Designing a minibinder against a DUF4440 domain-containing protein

The surface that the binder covered on this DUF4440 domain-containing protein spanned strands, loops and helical segments, with aromatic side chains lying among polar and acidic ones.

Target sequence: MGESGQDETAEPAPDRGTPDADHARLTAIVDDWAAAIAANDAARIADFMADEWVIVSESGITDREVFLDYVRSGDLTHSAMEAVTPPRVRVHGETALVTARITNTAHYGGQRFDADEWTTDVFVRRDGRWRCVLSHITPAAPPAGS

Starting binder sequence: SVRELLRRMIKEFREAVANGDEETIAKLAQEAKKLAEEQKDTKDETVKELMWELLKAILDYIGR

Predicted starting complex, target first:
Amino acid sequence: MGESGQDETAEPAPDRGTPDADHARLTAIVDDWAAAIAANDAARIADFMADEWVIVSESGITDREVFLDYVRSGDLTHSAMEAVTPPRVRVHGETALVTARITNTAHYGGQRFDADEWTTDVFVRRDGRWRCVLSHITPAAPPAGS
Amino acid sequence: SVRELLRRMIKEFREAVANGDEETIAKLAQEAKKLAEEQKDTKDETVKELMWELLKAILDYIGR
């Protein structure tokens, strides 16, 4: 068993919420949020979202309650949601940007829709928790030359 | 015709989204859902394509 070396006089103590810890937490959050969406659990999905959350897409800006109402009614369901790139995480104080290429399978109007999108989620830390305040999506270009 | 109806609904839906007309958005989404059921067994490839386009536009508005 190794003995931990106690450094009596260290350089300034590192800030709480170290970059590695924030990266790991935000990675887990986006994975758990995707799982909640694929489980179609509206209450669990909402727990990741700030009250003011919006999504920006080619359709413009859509409010949190619009999305959640379609989930709650069962009119919109997902059977899959998966990141196909590692998340790119950038933390700027109490704000974080998490970008990944995400595929999903949605069901709406009796039809299946597969999507492949670059997604940026903007998180703010409030009361020790990261909550998403904005998601921005753009369709991913098809893979080159396959 | 069903083709003309679908083309009009797509245009009206996109205009309603651009104008933030939430009441029209909700009405057209409900009408699209009903029309999708009525047309589920259609053999008209243009109707199938337009139906998909309308439903996709609604899904894109929902965002997720």

The 64-residue helical binder met the target mainly through its third helix and C-terminus. All structures and outcomes were computed rather than measured, with each mutation judged from a predicted interface. Each design was made from, and compared with, the best one so far, called the reference.

The first design carried A29L in the binder's second helix, where alanine only grazed target Y70 and Y108. The result was a predicted loss. Leucine rested against Y70, but binder L59 lost its contact with target A106, and binder R64 its salt bridge to target D121. The added bulk may have nudged the binder out of position.

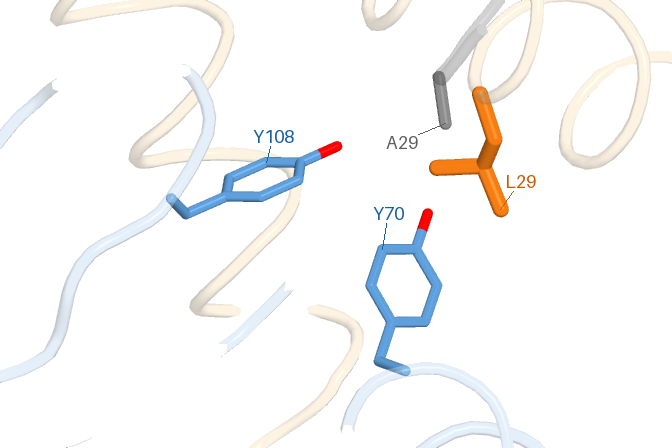
A29L beside target Y70 and Y108, with the old side chain in gray, the new one in orange and target residues in blue. The close-ups each come from a single predicted structure, whose polar contacts are dashed; the discussion ignores those that don't recur across predictions.

In the third helix, I58M replaced an isoleucine that lay against target Y108. Predicted binding was essentially unchanged, and isoleucine stayed. Methionine made the same contact, suggesting that either hydrophobic side chain could cover the ring.

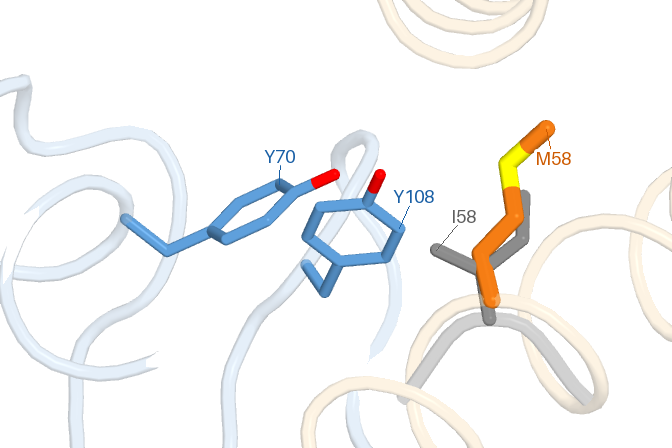
I58M with target Y70 and Y108.

Y61Q removed a tyrosine that touched target T62 and V66 and formed a backbone hydrogen bond with T62. The modelled interaction got weaker. Glutamine preserved the bond but not the packing, so the broad aromatic ring probably mattered.

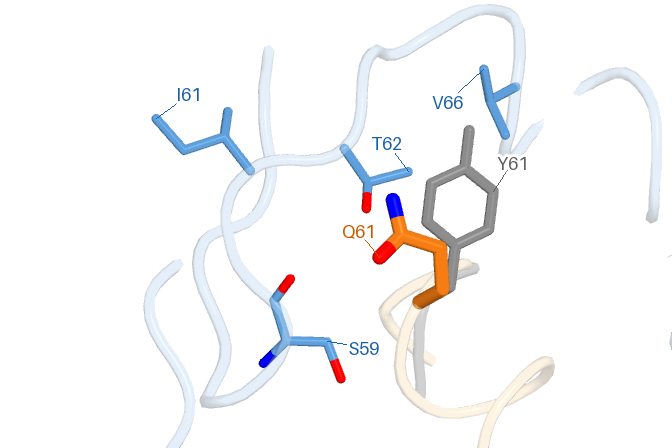
Y61Q with target S59, I61, T62 and V66.

L55Y altered a third-helix leucine nestled among target Y108, G109, Q111 and F113. This design was a poorer predicted binder. Tyrosine lost touch with Q111 while keeping the other neighbors, perhaps because a large, flat ring fitted the space less well.

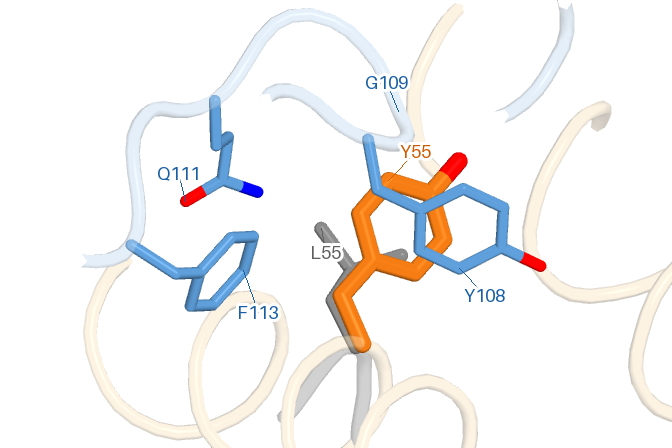
L55Y with target Y108, G109, Q111 and F113.

L55I/Y61V changed both the leucine beside target Y108 and F113 and the tyrosine on target T62 and V66. Predicted binding was far weaker. The binder could not be placed reliably, leaving no contacts to interpret. Both new side chains branch close to the backbone, which can hinder packing in a helix, but their effects could not be separated.

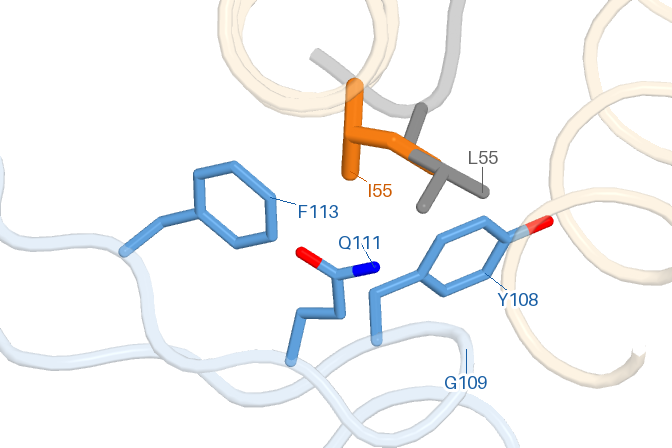
L55I with target Y108, G109, Q111 and F113.

K27R/W52R changed a second-helix lysine with no lasting hold on the target and a third-helix tryptophan that leaned on target F113. The pair brought a predicted gain, and both mutations entered the reference. Binder R27 remained unengaged, whereas R52 lay against target Q111 and F113 and hydrogen-bonded to Q111 and the backbone of target R112. Those bonds offer a plausible explanation, although neither mutation was tried alone.

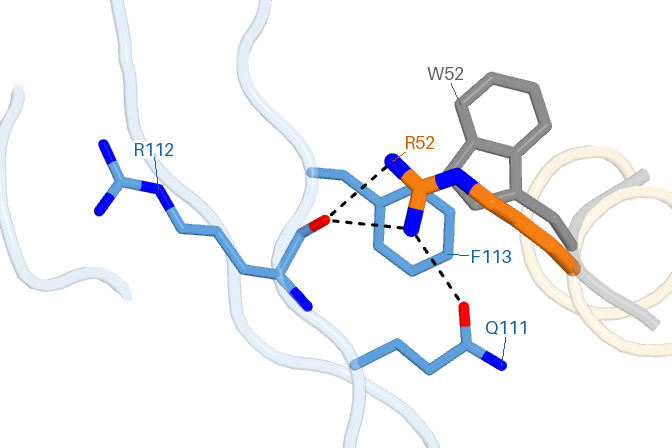
W52R with target Q111, R112 and F113.

Back in the second helix, K33L replaced a lysine that touched target D75 and formed a salt bridge with it. The modelled interaction held steady, and the mutation was not kept. Leucine contacted D75 and target Y108, so added packing may have offset the lost charge pair.

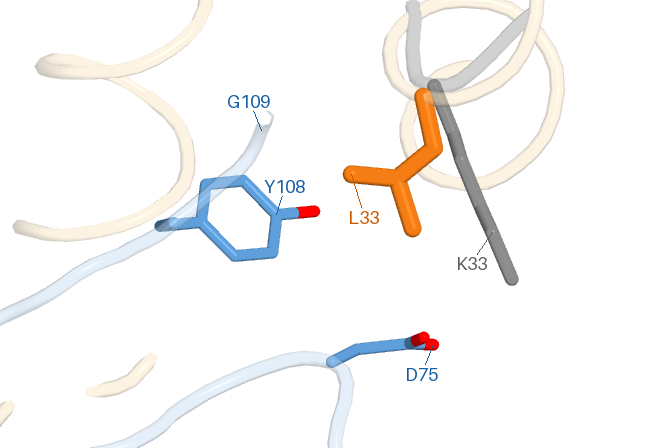
K33L with target D75, Y108 and G109.

D60R reversed the charge of a third-helix aspartate that sat near the similarly negative target E58. It made little difference to predicted binding, so the reference stood. Arginine formed salt bridges with target E58 and E117 and a backbone hydrogen bond with target S57. Such pairs may barely repay the cost of drawing charged groups out of water.

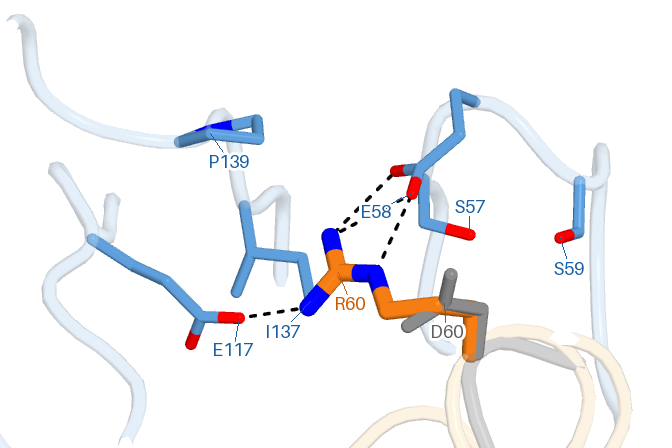
D60R with target S57, E58, E117 and their neighbors.

A29L/L55G changed the alanine that skimmed target Y70 and Y108, along with the leuc­ine seated by target Y108 and F113. A large predicted loss followed. Binder L29 reached Y70, but G55 hardly met the two rings, and among other shifts binder R52 lost its hydrogen bond to target Q111. A29L had been unfavorable in the starting binder, and glycine probably compounded that by leaving a gap and loosening the helix.

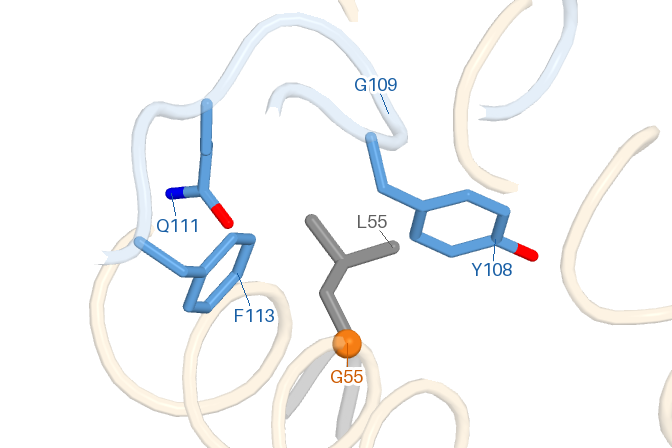
L55G with target Y108, G109, Q111 and F113.

R52Y exchanged the arginine that touched target F113 and bonded to target Q111 and the R112 backbone. It was predicted to destabilize the complex. Tyrosine retained only the F113 contact, much like the original tryptophan, supporting the idea that arginine's polar tip contributed here.

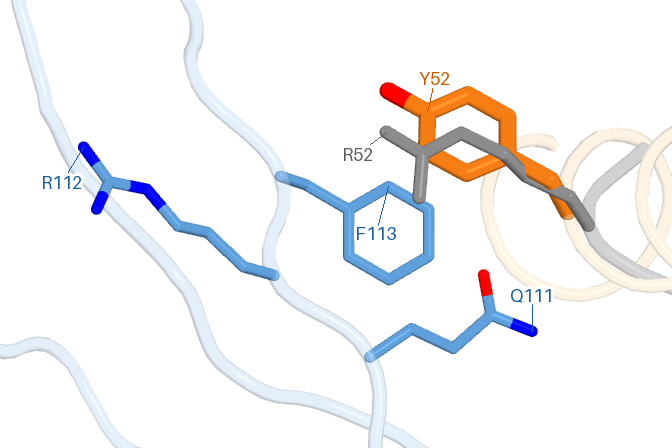
R52Y with target Q111, R112 and F113.

D60K returned to the aspartate near target E58. There was neither a predicted gain nor a loss, and aspartate remained. Lysine lay against E58 and formed a salt bridge, while binder I62 picked up target Y108. As with arginine, complementing this charge seemed to be worth little.

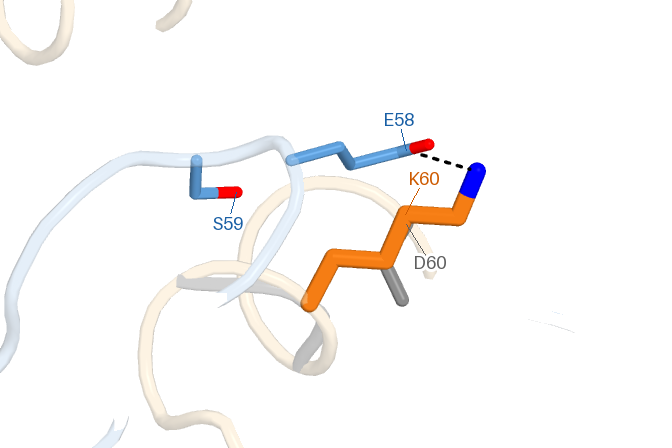
D60K with target E58 and S59.

At the binder's C-terminus, R64W replaced an arginine that touched target I55 and F67, paired with target D121, and made hydrogen bonds to target H78 and S135. The modelled interaction got stronger, making this design the reference. Tryptophan settled among target W33, I37, W53, I55, F67, M81, S135 and I137. Filling this largely hydrophobic pocket apparently outweighed the loss of a salt bridge.

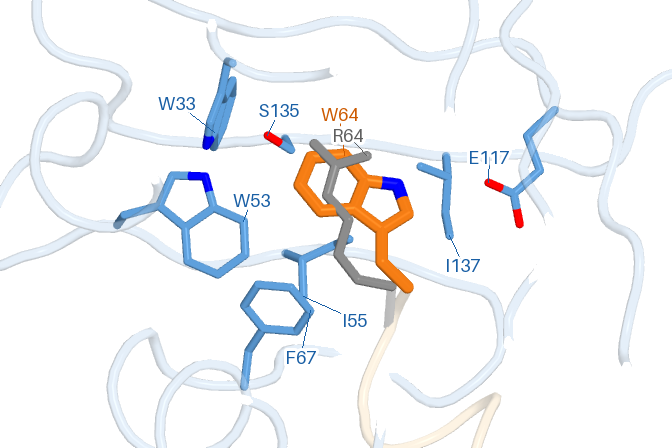
R64W with target W33, W53, I55, F67, E117, S135 and I137.

L55E put a charge in place of the leucine among target Y108, G109, Q111 and F113. Predicted binding weakened. Glutamate still met these residues, now hydrogen-bonding to Q111, but binder A36 lost contact with G109. The bond probably could not compensate for partly burying a carboxylate beside aromatic rings.

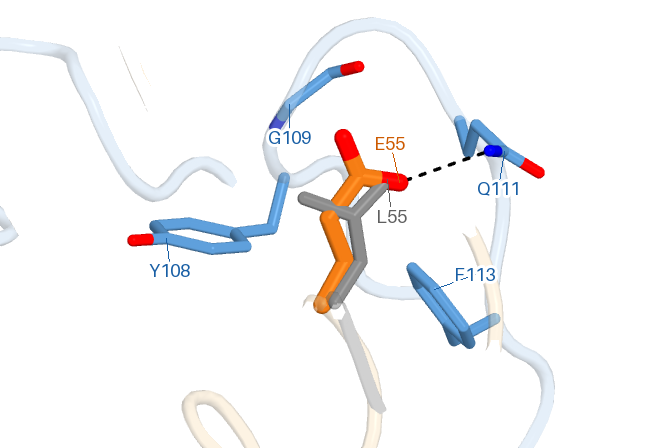
L55E with target Y108, G109, Q111 and F113.

Near the end of the third helix, I62L reshaped a side chain that contacted target F67, Y70 and Y108. The design was a comparable predicted binder and was set aside. Leucine kept only Y70, so the contacts did not explain this tolerance.

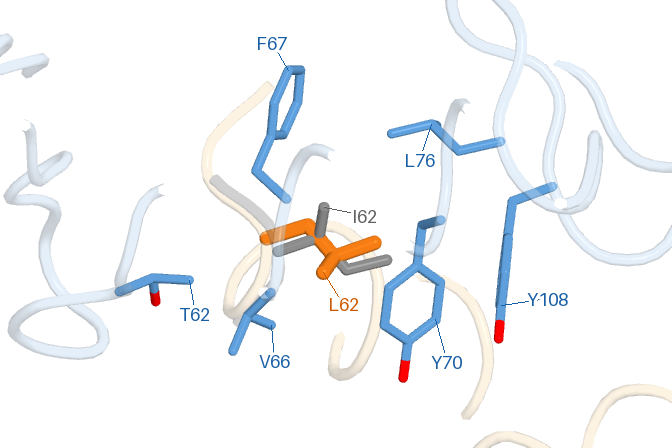
I62L with target F67, Y70, Y108 and their neighbors.

R52V/W64M changed both the arginine bonded to target Q111 and R112 and the tryptophan in the pocket. Together they produced a predicted loss. Valine touched target Q111 and F113 without hydrogen bonds, and methionine reached only target W53 and F67. Either the missing bonds or the emptier pocket, or both, could have been responsible.

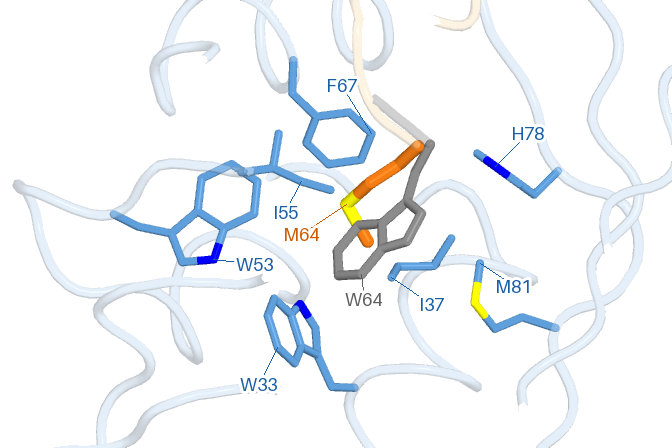
W64M with target W33, I37, W53, I55, F67, H78 and M81.

L59V shortened a third-helix leucine that rested on target A106 and F113. It was predicted to stabilize the complex and was carried forward. Valine traded A106 for target Y108 while keeping F113. In the binder's second helix, A29 gained a backbone hydrogen bond to Y108, K33 came against that ring, and Q30 bonded to target D75. The smaller side chain may have let both helices sit more snugly.

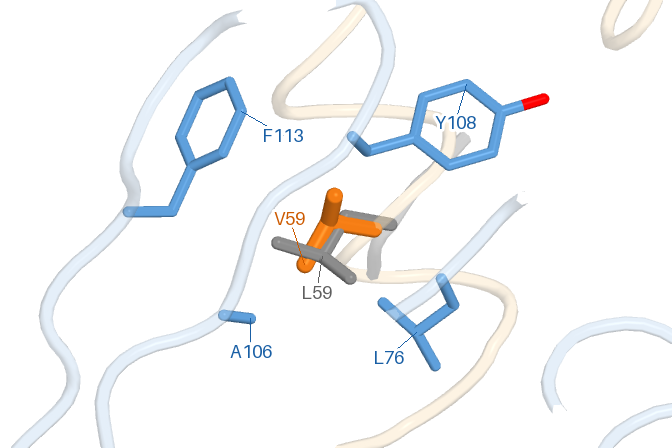
L59V with target L76, A106, Y108 and F113.

K33I replaced the lysine that now touched target Y108 as well as pairing with target D75. Predicted binding stayed level, and lysine was retained. Isoleucine contacted both residues without the salt bridge, again suggesting that the charge was dispensable.

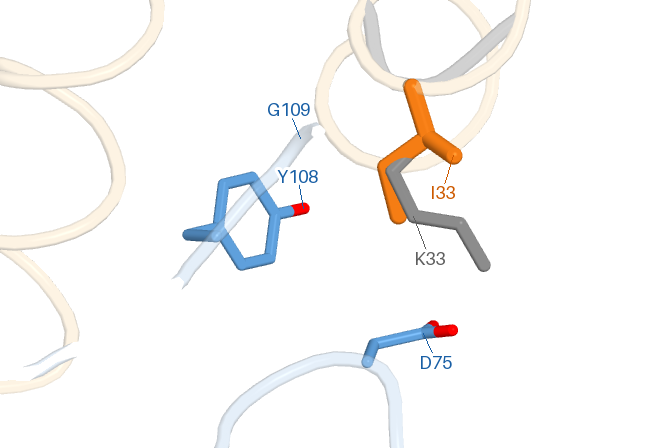
K33I with target D75, Y108 and G109.

The best design overall carried K27R/W52R/L59V/R64W. It was a far better predicted binder than the starting sequence, with a confidently modelled interface.

Final binder sequence: SVRELLRRMIKEFREAVANGDEETIARLAQEAKKLAEEQKDTKDETVKELMRELLKAIVDYIGW

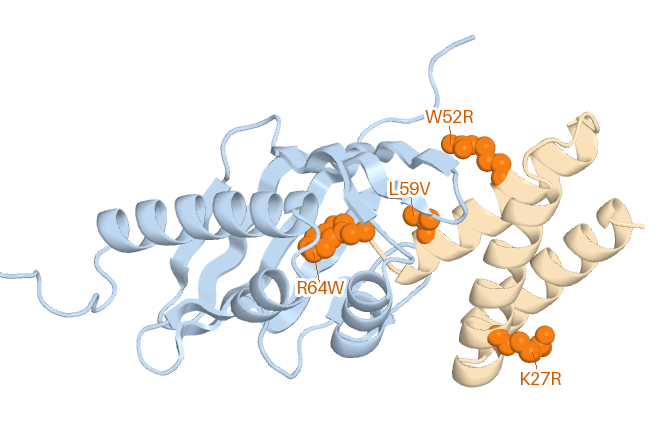
The final complex, with the target in pale blue, the binder in pale orange and side chains that differ from the start as orange spheres.

The predictions favor a binder that fills the target's hydrophobic pocket with a large aromatic side chain, tryptophan at position 64, and fits its third helix closely around target Y108 and F113. That fit is best served by leucine at binder position 55, the compact valine at 59, and isoleucine or methionine at 58. Arginine is preferred at binder position 52, where it can both cover F113 and hydrogen-bond to the target strand. Toward the C-terminus, tyrosine at 61 and isoleucine or leucine at 62 suit the target helix bearing V66 and Y70.

The predictions disfavor tyrosine or glutamate at binder position 55, and probably glycine, which was tried only in a pair. They also argue against enlarging A29 to leucine, trading the Y61 ring for glutamine, or giving up the hydrogen bonds of R52. Salt bridges from binder positions 33 and 60 appear optional, as predicted binding depended more on how side chains fitted the target's aromatic surfaces than on pairing its charges.